Q: The target is a helix-turn-helix XRE-family like protein: MEKYNYFLSVFIANVRNFKNLTQKKFGQKIDKSEIAIRKYESGKTKIPFSVLFLIIKIFELNIFEVKRLLDYVLFQVFIFPNETNQEIRFTHSEIKECYLLFANDLTKIFNANINVENLENIYFKTDLMNIFKNELFQYLSALLSTKNLTISDFTPDEINPLIDSILNIFNQKIEILIKYKKSNIISEI

The starting minibinder is: SDKRILLNLVRQAKKILRRVKPEHRPEARRLTRMLDEVVRRGADTEEGIAAIMAIGYRVKALQ

Backbone model:
């Protein structure tokens, strides 16, 4: 509860900042005092489901806006945690649980099945692929340098398809290898 | 607008990059330059948001 409540407190602050509102004006929109909003955003006061519901409905947030603001929460609490609050640190599994709990709340709010995999940030889901993509860019930069070129000598429309194609081929090849290895293990049992 | 949230994320990332171990300083300088370029091109664009998030995972690895 305490870690999910903190997760929600950051989300609420992100909604307020997204709408460019003070805590006072944000509270006025959902019939809550400035003090109540300050307490919710502190993460130390339990945020009732009814408050989350009102925020999403009153501010007319669609699922794409919610996902974007949720991506910011991930970065604020997991990627760049507040240095002054070392006691609220999230493991990867704790973030996974927060996504699951939030998907359940959104299913109730939108009255539609919200799949946790559709909410998760792509870089959170494919952390290894992000590492590989960054190394591939570094190799490409080094290769181009040997030819007196840089990545900036090319347009994104030239570079991005190349990078994406390499990643796709790698994923296809590794999936085939994994399937083959698993099949051989099963036949030996 | 996402701009305020995104600029604060960039600020936090750069703060972390200034405090990395000496062996990571060359990478930290490179990532800082990349973040500065994202801000110049527009942090609140689809490209800017994607870049900040990709850079963020590299920043996390240096902590």

A: All structures and binding effects here are predictions, and experiments might show something different.

Q: What happens with the binder mutations Arg30Gln in helix 2, and Met53Val and Arg58His in helix 3?

A: The predicted effect is strongly negative. Met53 lies against the target's Asp71, Tyr72, Phe75 and Tyr123, and the shorter valine keeps only the last two. His58 loses target Asn134, Gln30 loses a marginal contact, and the binder shifts. Reduced packing is a plausible cause, though no mutation is isolated.

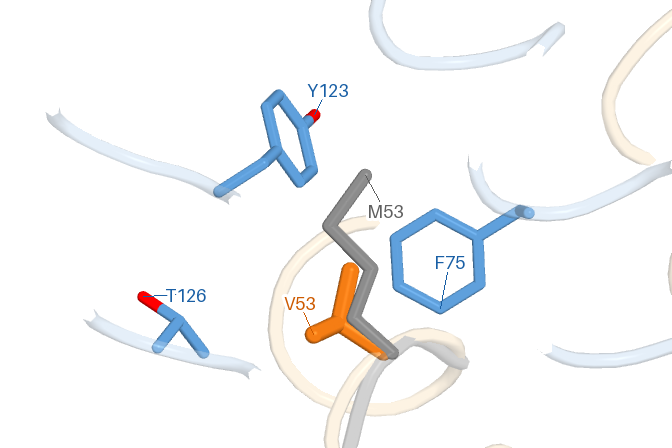
Met53Val, with the old side chain gray, the new one orange, and target Phe75, Tyr123 and Thr126 blue. Here and below, any dashes link polar atoms that lie close in one sampled model; the text counts only contacts that most of the models share.

Q: And Leu9Gln, in helix 1?

A: It comes out far behind in the prediction. Leu9 rests on the target's Phe75, Gln76 and Phe80, whereas the mutant cannot be placed reliably. A polar amide probably suits this largely aromatic patch poorly.

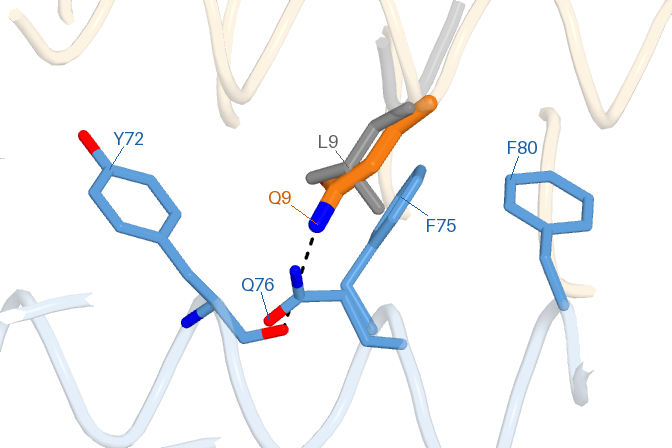
Leu9Gln beside target Tyr72, Phe75, Gln76 and Phe80.

Q: What about Ala54Gly, Tyr57Glu and Lys60Arg in helix 3?

A: The modelled interaction gets weaker. Tyr57 contacts the target's Phe75, Ile79, Tyr123 and Asp127 and hydrogen-bonds to the Phe124 backbone, while glutamate only grazes Ile79. Gly54 loses target Tyr123, and Arg60 keeps a hydrogen bond to the backbone of target Phe78. The missing ring may matter, but the effects cannot be separated.

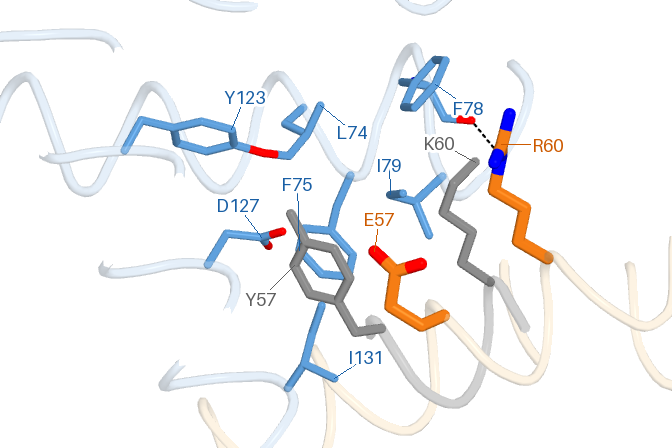
Tyr57Glu and Lys60Arg near target Phe75, Phe78, Ile79 and Asp127.

Q: How about Ile16Ser in helix 1, with Ala50Pro and Lys60Met in helix 3?

A: The predicted effect is negative. Ser16 still touches target Phe80, but methionine cannot make lysine's hydrogen bond to target Phe78. The binder moves and its Tyr57 loses contacts. Proline may also distort the helix.

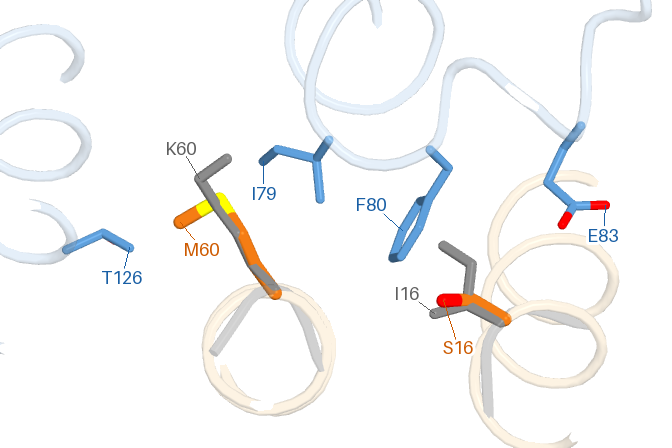
Lys60Met and Ile16Ser near target Ile79, Phe80 and Glu83.

Q: What do Asp2Glu, Thr32Trp and Met53Tyr do, one in each helix?

A: This mutant comes out ahead in the prediction and replaces the start as the reference, the design that further mutations build on and are compared with. Tyr53 adds a hydrogen bond to target Asp71 and reaches further than methionine, to Leu74, Ile79, Asn121 and Phe124. Glu2 preserves a salt bridge to target Arg68, and position 32 has no lasting contact either way. Tyrosine's broader packing is a possible explanation.

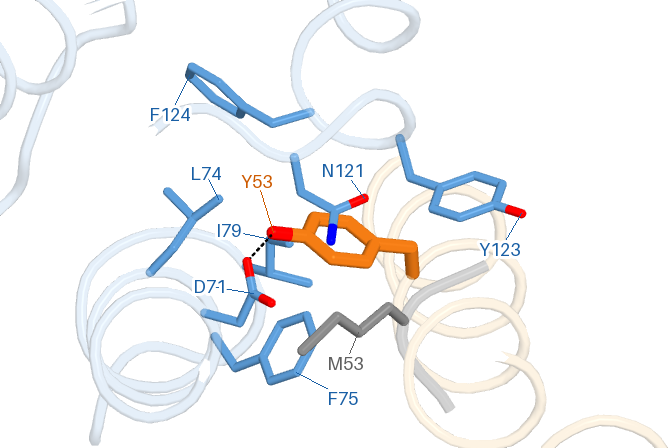
Met53Tyr among target Asp71, Leu74, Phe75, Ile79 and Tyr123.

Q: And Ala13Trp and Lys15Asp in helix 1, with Tyr57His?

A: The modelled interaction gets much weaker. His57 touches the target's Leu128 and Ile131 but lacks tyrosine's hydrogen bonds to the Tyr123 and Phe124 backbone. Trp13 meets target Phe80, as alanine does. Asp15 hardly reaches the target, and binder Arg19 loses its salt bridge to target Glu83. Several of these changes could contribute.

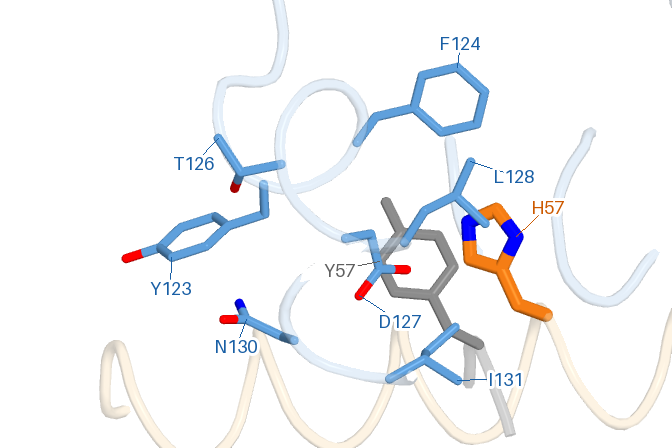
Tyr57His near target Tyr123, Phe124, Leu128 and Ile131.

Q: What does Leu9Ile do?

A: Its predicted effect is positive, making it the reference. Both isomers contact the target's Tyr72, Phe75, Gln76 and Phe80, so those contacts don't explain the gain. Isoleucine's shape may seat the binder better, since its Glu2, Leu6 and Ile49 pick up target Phe18, Tyr72 and Asp71 respectively, although other contacts go.

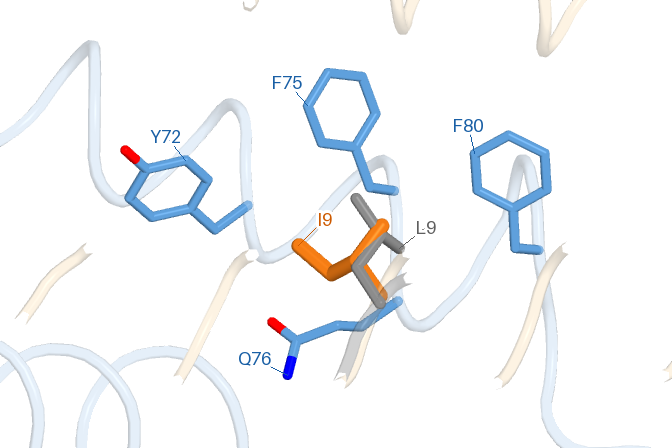
Leu9Ile beside target Tyr72, Phe75, Gln76 and Phe80.

Q: What about Ile9Phe and Gln12Gly in helix 1, with Ala54Ser?

A: They fall far behind in the prediction, with no dependable bound arrangement. Phenylalanine may crowd isoleucine's site. Glycine removes the side chain that hydrogen-bonds to the backbone of target Phe80, and it tends to loosen helices.

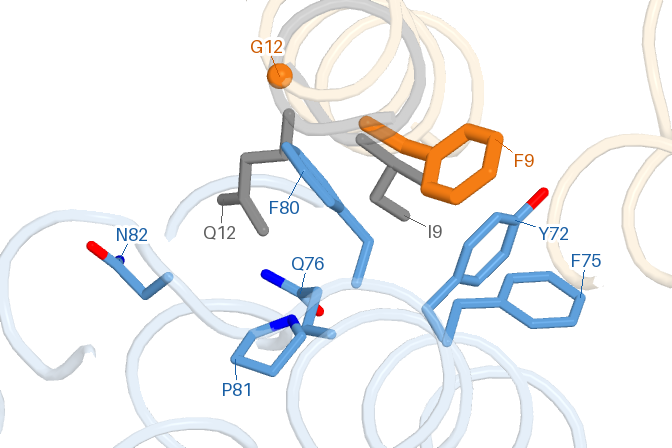
Ile9Phe and Gln12Gly near target Phe75, Gln76 and Phe80.

Q: And Gln12Glu alone?

A: The modelled interaction weakens. Glutamate cannot donate glutamine's hydrogen bond to the target's Phe80 backbone and engages Asn82 instead. Binder Asp44 and Glu46 also lose their links to target Arg68, so the cost may extend beyond the mutated site.

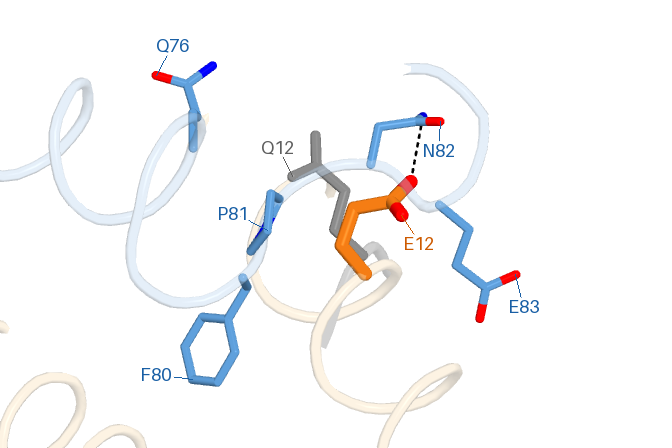
Gln12Glu near target Phe80, Asn82 and Glu83.

Q: How about Glu2Met, Asp44Leu in the loop before helix 3, and Gly56Leu within that helix?

A: The predicted effect is strongly negative, and the binder's placement becomes uncertain. In the reference, Glu2 pairs with target Arg68 and hydrogen-bonds to Tyr72, neither of which methionine can reproduce. Asp44's backbone also binds Arg68, and Gly56 skims target Ile79 and Phe80, where leucine may not fit.

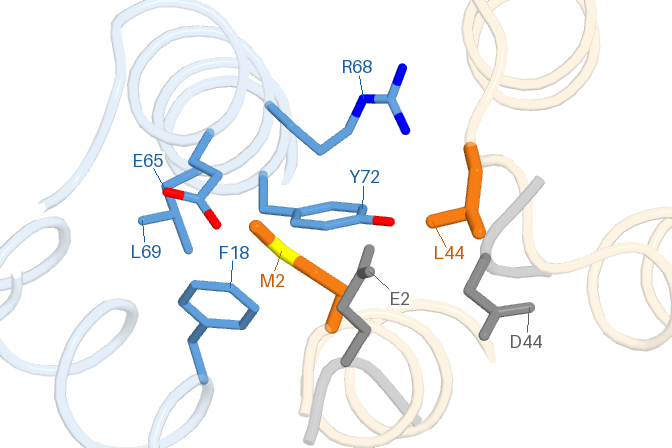
Glu2Met and Asp44Leu near target Phe18, Arg68 and Tyr72.

Q: What happens with Leu6Ile in helix 1, Ile9Met and Tyr57Asp?

A: This mutant lands far behind in the prediction, without a trustworthy complex. It alters Leu6 against target Tyr72 and Ile9 on the aromatic patch, and puts a charge where Tyr57 meets target Ile131. Any of these could disrupt hydrophobic packing.

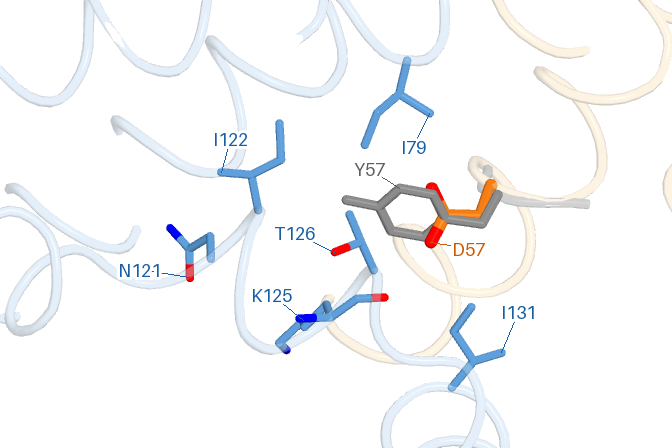
Tyr57Asp near target Ile79, Thr126 and Ile131.

Q: And Arg4Tyr in helix 1, Met34Gln in helix 2 and Ala43Val in the following loop?

A: The modelled interaction gets stronger, and this becomes the reference. Arg4 only brushes target Asn17, whereas tyrosine lies against Asn17 and Asn20. Positions 34 and 43 make no steady contact before or after. The binder repositions, with Gln12 now hydrogen-bonding to target Gln76, and Asp44 and Glu46 leaving target Arg68. The new ring, the shift or both may help.

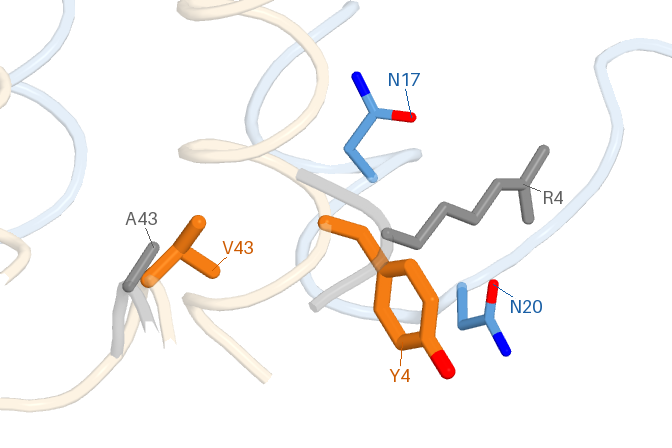
Arg4Tyr and Ala43Val, with target Asn17 and Asn20.

Q: What about Ile5Tyr in helix 1, Ile9Leu and Gly56Trp?

A: A large negative effect is predicted, and no convincing placement emerges. Ile5 nestles among the target's Asn14, Asn17, Phe18 and Tyr72, while Gly56 grazes Phe75 and Ile79. Large rings could crowd either site. Leu9 is tolerated in earlier designs, so it seems unlikely to be the whole cause.

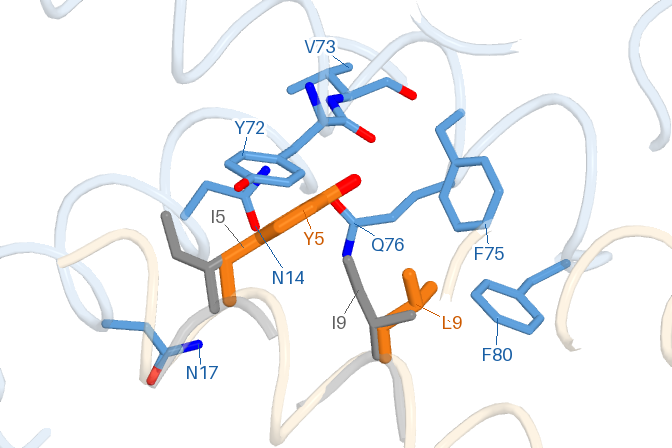
Ile5Tyr and Ile9Leu near target Asn14, Asn17, Tyr72 and Phe80.

Q: How do Tyr4Glu, Ala50Leu and Tyr53Leu fare?

A: They come out far behind in the prediction. Glu4 loses both target asparagines, and Leu50 trades the target's Asn130, Lys133 and Asn134 for Ile122. Tyr53 now spans target Tyr72, Phe75, Thr126, Asp127 and Asn130, but leucine reaches only Phe75 and Ile122. Packing thins at all three sites.

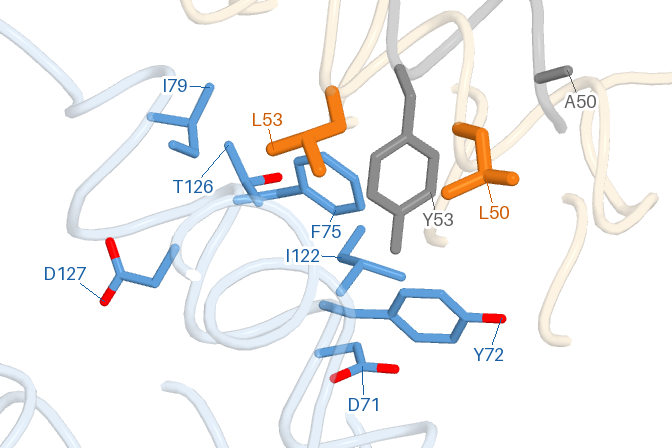
Tyr53Leu and Ala50Leu near target Tyr72, Phe75 and Ile122.

Q: And Tyr53Phe alone?

A: The modelled interaction gets much weaker. Phenylalanine keeps the target's Tyr72 and Phe75 and adds Asp71, but loses Thr126, Asp127 and Asn130 as the binder shifts. Only a hydroxyl is removed, which suggests it helps seat the ring by those polar residues, although no hydrogen bond from it appears in the reference.

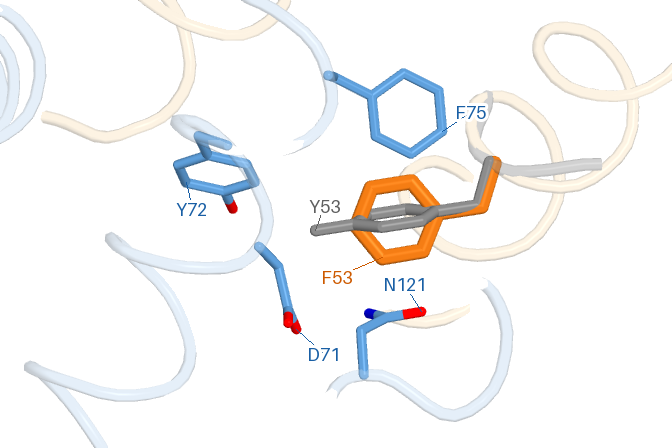
Tyr53Phe beside target Asp71, Tyr72, Phe75 and Asn121.

Q: What about Ala13Leu, with Glu46Pro and Ala51Glu in helix 3?

A: The predicted effect is negative. Proline gives up Glu46's salt bridge to target Lys133 and its packing against Phe137 and Asn160. That may outweigh any relief from removing a negative charge near target Asp164. The binder shifts, with Glu51 touching target Pro156 and Leu13 staying on target Phe80.

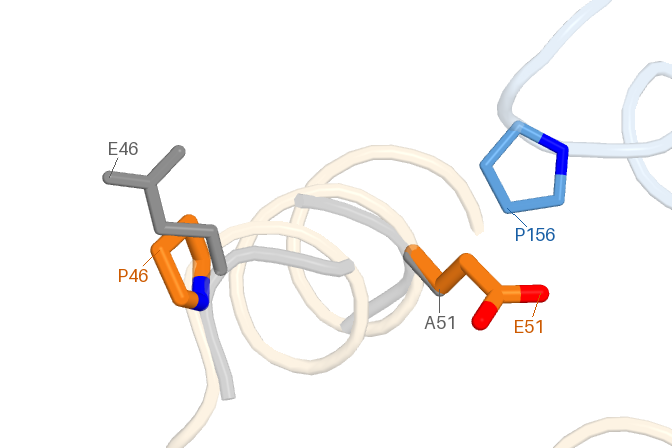
Glu46Pro and Ala51Glu, with target Pro156.

Q: What does Ala54Val do?

A: It ends up far behind in the prediction. Alanine sits against target Asn134, while valine meets Phe137 instead. The binder moves and its Glu46 loses target Lys133. The site probably has little room for a branched side chain, and valine also favors helices less.

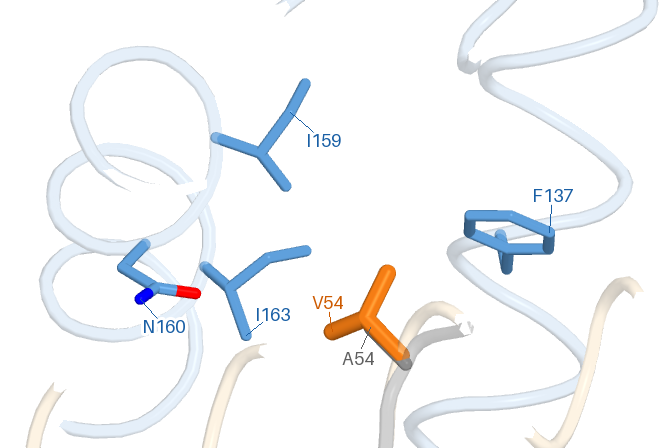
Ala54Val near target Phe137, Ile159, Asn160 and Ile163.

Q: And Ala13Leu with Tyr53Lys and Tyr57Lys?

A: The modelled interaction weakens sharply. Lys53 retains only target Phe75. Tyr57 contacts the target's Phe75, Phe78, Ile79 and Ile131 and hydrogen-bonds to Asp127, whereas lysine scarcely reaches Ile79. Leu13 keeps target Phe80. Flexible, charged chains seem poor substitutes for the two rings.

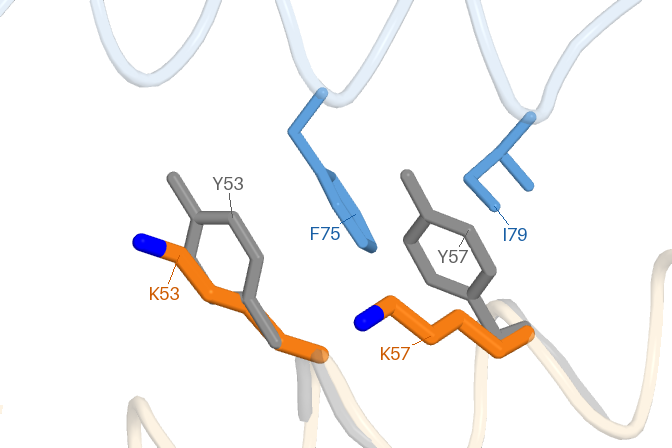
Tyr57Lys and Tyr53Lys near target Phe75 and Ile79.

Q: Which design is best overall?

A: The one carrying Asp2Glu, Arg4Tyr, Leu9Ile, Thr32Trp, Met34Gln, Ala43Val and Met53Tyr comes out far ahead of the start in the prediction, with a confidently modelled interface. Its sequence is: SEKYILLNIVRQAKKILRRVKPEHRPEARRLWRQLDEVVRRGVDTEEGIAAIYAIGYRVKALQ

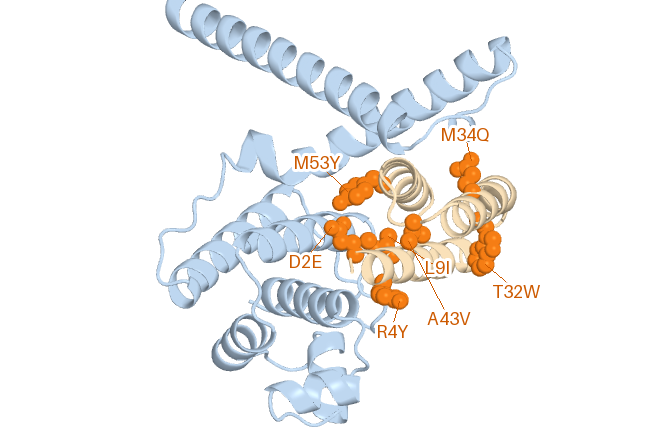
The final complex, with the target pale blue, the binder pale orange and side chains that differ from the start as orange spheres.

Q: What does this target want from a binder?

A: The predictions favor helices 1 and 3 covering the target's hydrophobic stretch of Tyr72, Phe75, Phe78, Ile79 and Phe80. Single mutations give the clearest preferences: isoleucine over leucine or glutamine at binder position 9, glutamine over glutamate at 12, tyrosine over phenylalanine at 53, and alanine over valine at 54.

Combined mutations suggest the rest less firmly. Acidic side chains at binder positions 2 and 46 pair with target Arg68 and Lys133, and a tyrosine at 4 covers target Asn17 and Asn20. A tyrosine at 57 joins the hydrophobic stretch to target Asp127, and a hydrogen-bond donor at 60 reaches the backbone of target Phe78. On the same shared evidence, the predictions disfavor charges replacing the interface tyrosines, added bulk at 5 or 56, and proline in helix 3.